# Nanobody replacements at the HmoA interface

The starting design was a 125-residue nanobody (VHH), modelled against the heme-degrading monooxygenase HmoA from Actinomycetes. All structures and binding effects described here were computed, and none was measured in a laboratory.

Target sequence: MGGSGKARVVFLIRIPRERTDEFLRAYDRIRYQVAEGVPGHLVDQVCRSATDPEQWLITSEWSSLAHFEAWERSSDHRELVKPMRECMTEARSLRFAVHEQTSARDRTPARAGAAERSDE

Starting nanobody: QVQLVESGGGSVQAGGSLRLSCAASGSIKILEVLGWFRQAPGKEREGVAALSIRDGTTYYADSVKGRFTVSLDNAKNTVYLQMNSLKPEDTALYYCAASWDSGGDQLDPKNYDYWGQGTQVTVSA

Predicted starting complex, target first:
């Protein structure tokens, strides 16, 4: 199965412990505006390291890399994310094309039924 | 929290050269772009030159192309502006600036979050 056209963006960041609540509040203020209003945005996850309380990961999935790049260039992007960026002491952005994806939902009865409808 | 400190300003005659320096300290690992801006009395701040930290791409205002060179010394966390063939119209307060945002116009001051105090450059006829 070839690529889906989707992109995965990984943003490795460090946030001082004293700024964690500020960071999370900043994310909370914009998260649904971004999820519902930015073309091509599919999912965000804000993750904290299991072993280093200052290490975080923001990962997002997009319909295409071009959608993410258009968002990054938009005038709205800078102002919306600035309060989150101001909490960071390190940041590194990595961008990937989604090559393959597997999900437990891919094994639903509808998928199984489609496969069983082949008969000659 | 990023601090920027400029140095190297001064007075020169037209045709002369100056090299400005800007030392960056603090949370500098968030930065993606470094820029030089200037403001003459009674005028708005304008972009002069910028450099992408990620890939080294440089940007210049048309008025300084071929005369000014921006460069970065990663080991010293210092960005430079080499200014050659200076003209009286280059007289201004020069600012170093930095941004975590590489998505916009690198010569637009609205895209920069951290600013130095400025260093004066005066070019006499």
């Amino acid at each position: 199965m070839g690529g889906s056209g989707k992109a995965r963006v990984v943003f490795l960041i460090r946030i001082p412990r004293e700024r964690t609540d500020e960071f999370l509040r900043a994310y909370d203020r914009i998260r649904y505006q971004v999820a519902e209003g930015v073309p091509g945005h599919l999912v965000d996850q804000v993750c904290r390291s299991a072993t280093d309380p200052e290490q975080w990961l923001i990962t997002s999935e997009w319909s295409s890399l071009a959608h993410f790049e258009a968002w990054e260039r938009s005038s709205d992007h800078r102002e919306l994310v600035k309060p989150m960026r101001e909490c960071m002491t390190e940041a590194r952005s990595l961008r990937f094309a989604v090559h393959e994806q597997t999900s437990a939902r891919d094994r639903t009865p509808a998928r199984a039924g489609a496969a069983e409808r082949s008969d000659e | 929290q990023v601090q920027l400190v400029e140095s190297g300003g001064g007075s020169v005659q037209a045709g002369g050269s100056l090299r400005l320096s800007c030392a960056a300290s603090g949370s500098i690992k968030i930065l993606e772009v470094l820029g030089w801006f200037r403001q003459a009395p009674g005028k708005e701040r304008e972009g002069v030159a910028a450099l992408s930290i990620r890939d080294g791409t440089t940007y210049y205002a048309d008025s300084v192309k071929g005369r000014f060179t921006v460069s970065l010394d990663n080991a010293k966390n210092t960005v430079y502006l080499q200014m050659n063939s200076l003209k009286p119209e280059d007289t201004a307060l020069y600012y170093c600036a930095a941004s975590w945002d590489s998505g916009g116009d690198q010569l637009d001051p609205k895209n920069y979050d951290y600013w130095g105090q400025g260093t004066q450059v005066t070019v006499s006829a």

Numbering is sequential along each chain, without an antibody numbering scheme.

The nanobody's CDR1 lay along a target strand, with Lys29 against Glu90 and Ile30 against Met88, Thr89 and Glu90. In CDR2, Arg54 sat near the similarly charged target Arg95. CDR3 covered a basic helical surface: Trp100 rested on the target's Arg78, Val81, Lys82 and Arg85, Asp101 formed a salt bridge with Arg78, and Asp113 paired with Arg78 and Lys82.

Each round modified the parent sequence, meaning the best design up to that point, and was compared with it. All replacements were in the nanobody.

## Round 1: p.Gly103Ala and p.Asn111Tyr

With p.Gly103Ala and p.Asn111Tyr in CDR3, computed binding went up, and both were carried forward. Gly103 had only grazed the target's Glu72 and Arg73, whereas alanine rested against Glu72. Tyr111 kept the backbone hydrogen bond to target Arg78 and also lay against that residue, although nanobody Ile30 lost its backbone hydrogen bond to target Arg85. Fuller packing probably helped, but the replacements' contributions could not be separated.

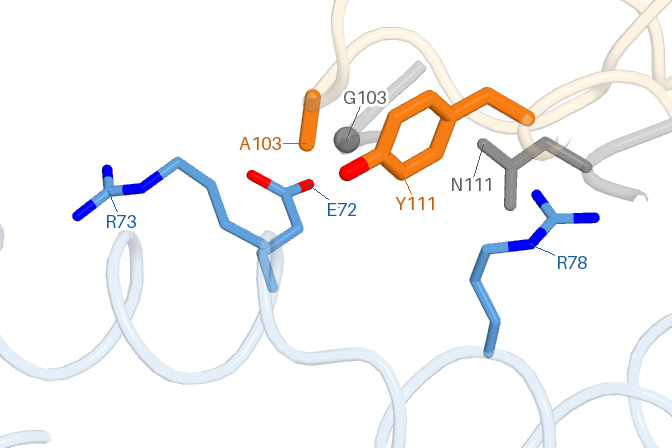
Replacements p.Gly103Ala and p.Asn111Tyr near target Glu72, Arg73 and Arg78, with old side chains gray, new ones orange and target residues blue. Each close-up shows one of several predicted models, with close polar atoms joined by dashes; the discussion ignores those that don't recur across predictions.

## Round 2: p.Lys29Thr

The CDR1 replacement p.Lys29Thr sent computed binding down. Lysine had lain against target Glu90 and shared a backbone hydrogen bond with Ala91. Threonine merely brushed the strand, and neighboring Ile30 lost contact with target Met88 and Thr89. A short, branched side chain apparently held this loop in place less well.

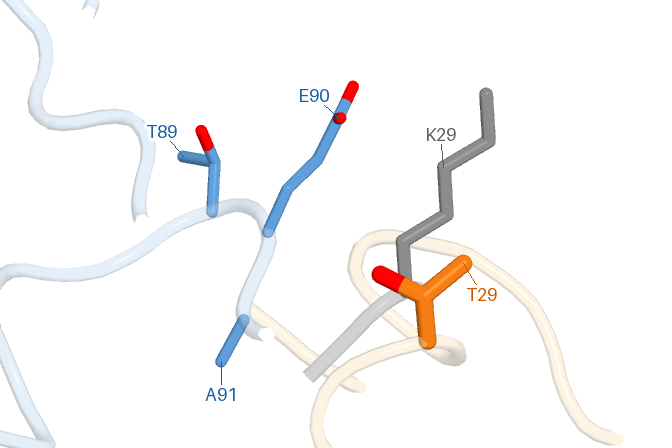
Replacement p.Lys29Thr beside target Thr89, Glu90 and Ala91.

## Round 3: p.Ser27His

After p.Ser27His in CDR1, computed binding went up, and histidine joined the parent sequence. Old and new residues both touched target Thr89. The ring may have covered it more fully than serine could, though no new interaction accounted for the gain.

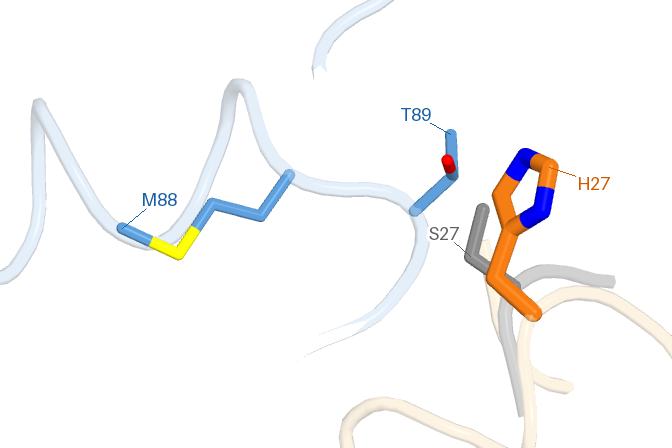
Replacement p.Ser27His beside target Met88 and Thr89.

## Round 4: p.His27Glu

At the same position, p.His27Glu brought computed binding down. Glutamate still touched target Thr89, while in CDR3, Asp113 lost its salt bridge to target Lys82. An acid may be unwelcome near the target's Glu90, but the contacts did not establish a cause.

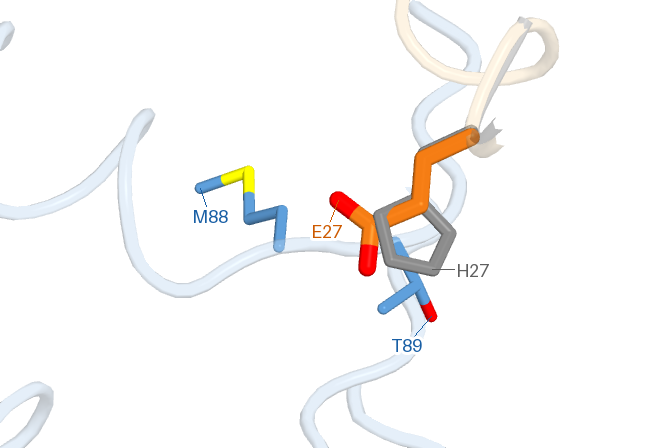
Replacement p.His27Glu beside target Met88 and Thr89.

## Round 5: p.His27Ser and p.Trp100Asp

Combining p.His27Ser in CDR1 with p.Trp100Asp in CDR3 drove computed binding far down, and the nanobody could not be placed reliably. Serine had already been compatible with a modelled complex, which pointed to position 100. Aspartate might seem to suit the target's Arg78, Lys82 and Arg85, but it probably could not replace tryptophan's broad contact with their long side chains and Val81.

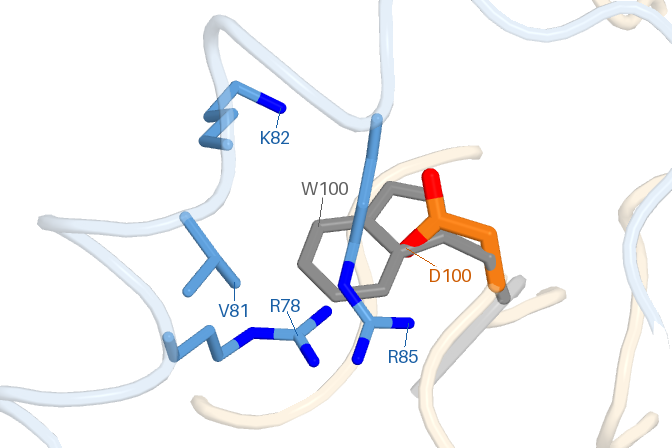
Replacement p.Trp100Asp with target Arg78, Val81, Lys82 and Arg85.

## Round 6: p.Lys29Asp

Computed binding went down sharply with p.Lys29Asp in CDR1. Aspartate still touched target Glu90, but now set one negative charge beside another, and the backbone hydrogen bond to Ala91 disappeared. Repulsion plausibly made this more costly than neutral threonine.

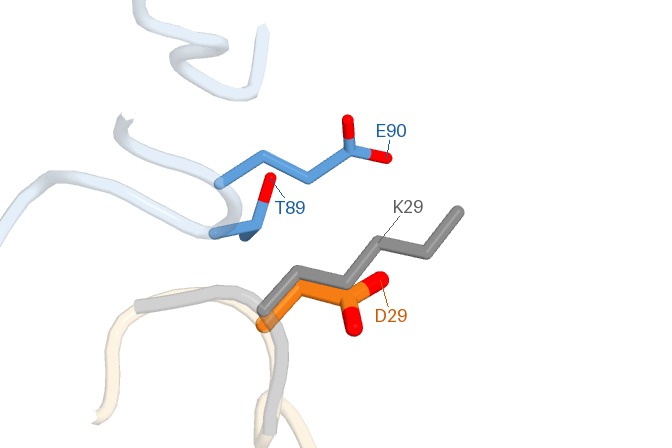
Replacement p.Lys29Asp beside target Thr89 and Glu90.

## Round 7: p.Ile30Trp and p.Arg54Tyr

The pair p.Ile30Trp in CDR1 and p.Arg54Tyr in CDR2 took computed binding far down, leaving no dependable model of the complex. Isoleucine had fitted against target Met88, Thr89 and Glu90, where tryptophan may have been too bulky. Tyrosine removed a positive charge near target Arg95, but its own effect was unknown.

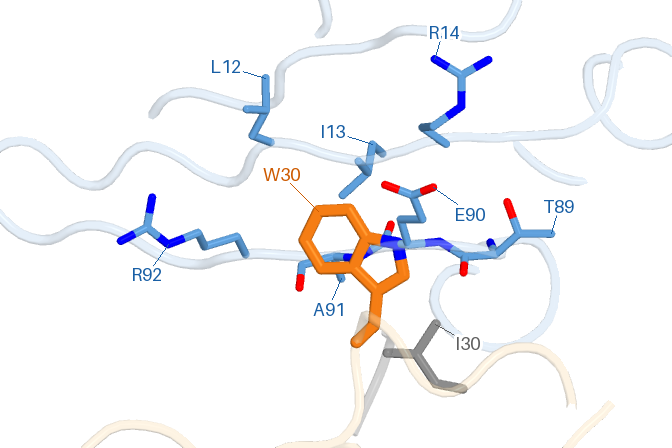
Replacement p.Ile30Trp, with the variant laid onto the earlier design's pose, near target Leu12 to Arg14 and Thr89 to Arg92.

## Round 8: p.Lys29Glu and p.Trp100Phe

When p.Lys29Glu in CDR1 accompanied p.Trp100Phe in CDR3, computed binding went down steeply. The nanobody's position became uncertain. Glutamate may have repelled target Glu90, as aspartate seemed to, while phenylalanine offered less surface than tryptophan to the helix around Arg78. Either or both could have been responsible.

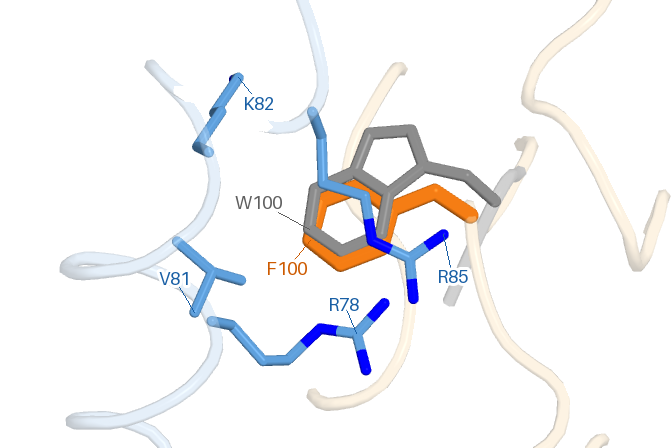
Replacement p.Trp100Phe with target Arg78, Val81, Lys82 and Arg85.

## Round 9: p.Lys29Arg

With p.Lys29Arg in CDR1, computed binding stayed about level, so lysine was retained. Arginine preserved the contact with target Glu90 and the backbone hydrogen bond to Ala91, and added a salt bridge to Glu90. A long, positive side chain seemed sufficient here, with the extra bridge bringing no clear benefit.

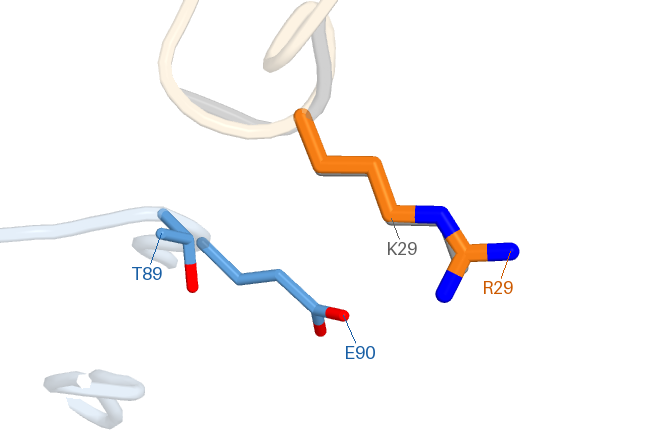
Replacement p.Lys29Arg beside target Thr89 and Glu90.

## Round 10: p.Asp101His

In CDR3, p.Asp101His made computed binding go down. Histidine lay against target Glu72 and Arg78 and hydrogen-bonded to His77 and the Glu72 backbone. However, aspartate's salt bridge to Arg78 was gone, as was nanobody Asp113's to target Lys82. The new contacts apparently did not make up for the lost charge pairing.

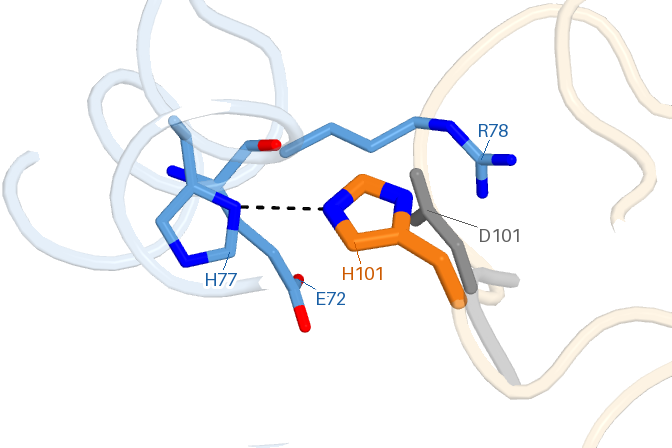
Replacement p.Asp101His among target Glu72, His77 and Arg78.

## Round 11: p.Ile30Tyr

On its own, p.Ile30Tyr in CDR1 sent computed binding far down. No trustworthy placement of the nanobody emerged. Isoleucine's spot against target Met88, Thr89 and Glu90 seemed to suit a compact hydrophobic side chain better than a large ring with a polar tip.

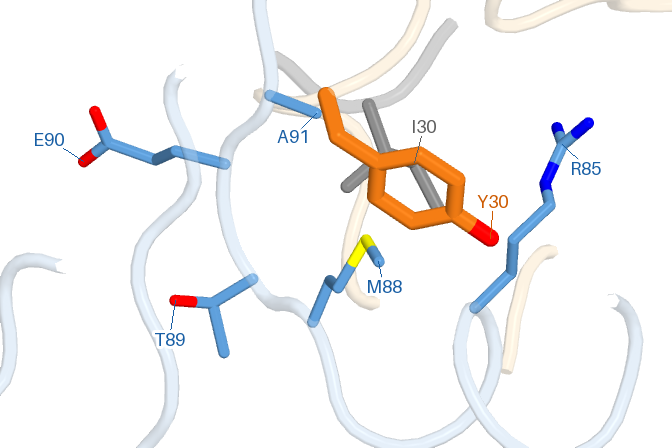
Replacement p.Ile30Tyr with target Arg85 and Met88 to Ala91.

## Round 12: p.Lys29Leu and p.Asp113Ile

Computed binding went down heavily after p.Lys29Leu in CDR1 and p.Asp113Ile in CDR3, and the modelled arrangement was unreliable. Leucine removed the positive charge beside target Glu90, and isoleucine could not form aspartate's salt bridges to Arg78 and Lys82. Hydrophobic residues were probably poor partners for these charges, though neither replacement was isolated.

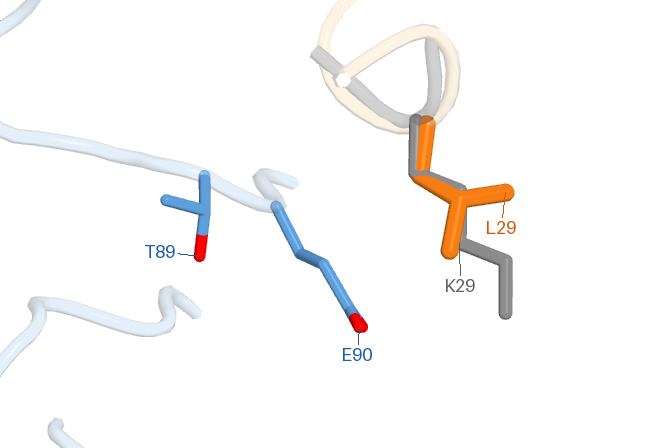
Replacement p.Lys29Leu, with the variant laid onto the earlier design's pose, beside target Thr89 and Glu90.

## Round 13: p.Tyr112Lys

Following p.Tyr112Lys in CDR3, computed binding went up, and this became the parent sequence. Tyrosine had only skimmed target Arg78, and lysine made no consistent target contact.

Around it, nanobody Tyr111 shifted its packing from target Arg78 to Arg73 and hydrogen-bonded to the Arg73 backbone. Meanwhile, Trp100 lost contact with target Val81, Asp113 lost its bridge to Lys82, and Asp101 came near the similarly charged Glu72. The benefit was probably indirect, through resettling of the loop, and it showed that the Lys82 bridge was dispensable in this setting.

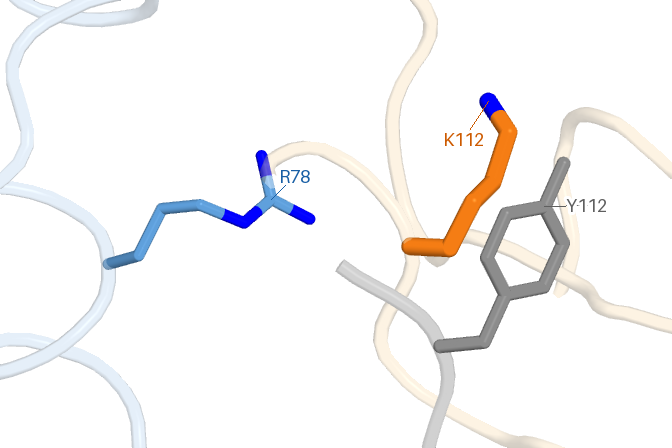
Replacement p.Tyr112Lys near target Arg78.

## Round 14: p.Tyr111Phe

The CDR3 replacement p.Tyr111Phe left computed binding essentially unchanged, and tyrosine stayed. Phenylalanine lost the hydrogen bond to the target's Arg73 backbone, but still rested on Arg73 and kept the backbone hydrogen bond to Arg78. The tyrosine hydroxyl therefore appeared to add little.

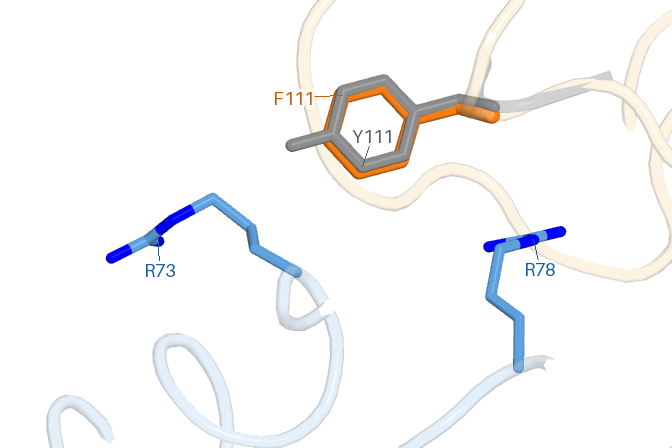
Replacement p.Tyr111Phe beside target Arg73 and Arg78.

## Round 15: p.Ile30Phe and p.Arg54Trp

Together, p.Ile30Phe in CDR1 and p.Arg54Trp in CDR2 pushed computed binding far down, with no well-defined complex. In the parent sequence, Ile30 had touched target Met88 through Ala91. Arg54 had lain against target Arg92, despite their like charges, and hydrogen-bonded to the Ala91 backbone. The result fitted a dislike of rings at position 30, but losing arginine may also have mattered.

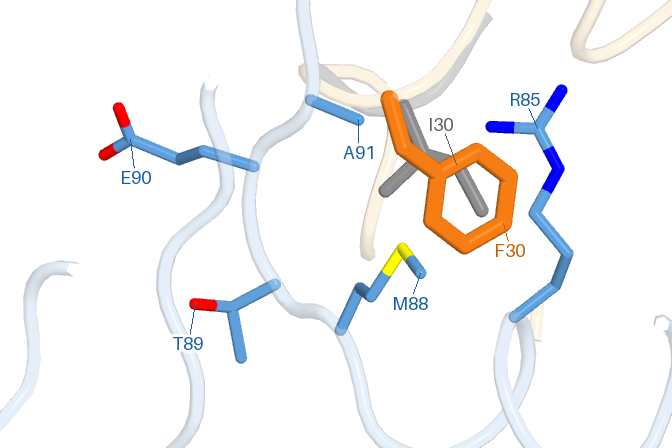
Replacement p.Ile30Phe with target Arg85 and Met88 to Ala91.

## Round 16: p.Asp113Tyr

With p.Asp113Tyr in CDR3, computed binding went down by a wide margin. Tyrosine exchanged the salt bridge to target Arg78 for contact with Lys82. Nanobody Tyr111 left target Arg73 to lie against Arg78 again, Trp100 regained Val81, and Asp101 added packing against Arg78. This extra packing apparently could not substitute for the acid at position 113.

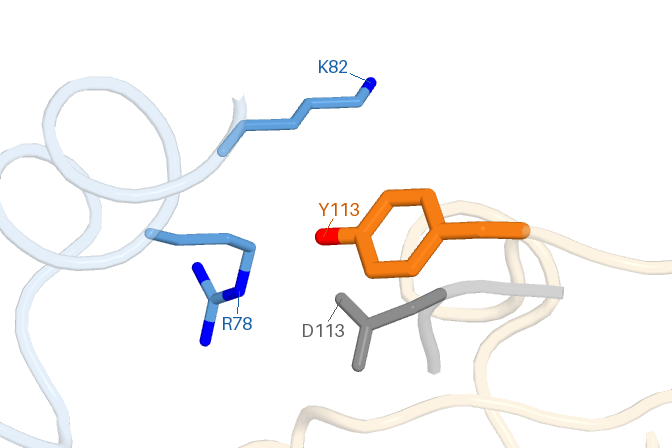
Replacement p.Asp113Tyr beside target Arg78 and Lys82.

## Round 17: p.Ala103Trp and p.Lys110Gln

Introducing p.Ala103Trp and p.Lys110Gln in CDR3 brought computed binding far down. Where alanine had simply touched target Glu72, tryptophan also hydrogen-bonded to it and reached Arg95. Position 110 only grazed target Arg78 before and after. These contacts did not explain the drop, which could have reflected tryptophan's bulk, the lost lysine charge, or both.

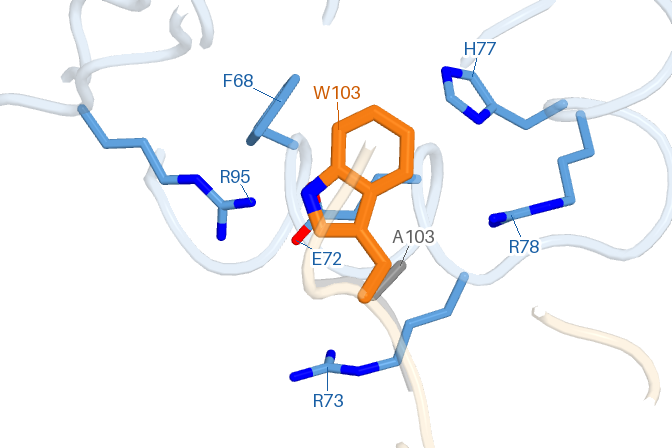
Replacement p.Ala103Trp with target Phe68, Glu72, Arg73, His77, Arg78 and Arg95.

## The resulting design

The best design came from round 13 and carried p.Ser27His, p.Gly103Ala, p.Asn111Tyr and p.Tyr112Lys. Its computed binding was far above that of the starting design, and its interface was predicted with confidence.

Final nanobody: QVQLVESGGGSVQAGGSLRLSCAASGHIKILEVLGWFRQAPGKEREGVAALSIRDGTTYYADSVKGRFTVSLDNAKNTVYLQMNSLKPEDTALYYCAASWDSAGDQLDPKYKDYWGQGTQVTVSA

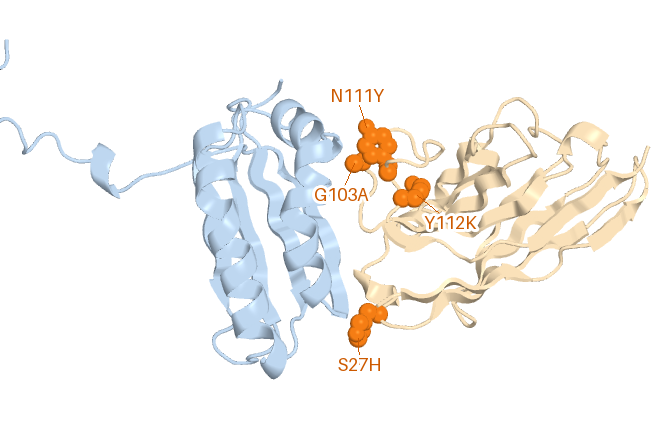
The whole final complex, with the target pale blue, the nanobody pale orange and side chains that differ from the start as orange spheres.

## What the predictions favor

Along the target strand, the predictions favored nanobody His27 against Thr89, a long, positive lysine or arginine at position 29 beside Glu90, and compact Ile30 against Met88 through Ala91. Nanobody Arg54 also met this strand, but was never replaced alone.

On the helical surface, they favored Trp100 across the target's Arg78, Lys82 and Arg85, with Asp101 and Asp113 paired to Arg78. Tyrosine or phenylalanine served at position 111 against target Arg73. Small Ala103 beside target Glu72 was supported only as part of a pair, and Lys112 seemed to help indirectly.

The changes to avoid were acids at nanobody positions 27, 29 and 100, threonine at 29, aromatic rings at 30, and trading either Arg78 salt bridge for packing. Added contacts alone were a poor guide to computed binding.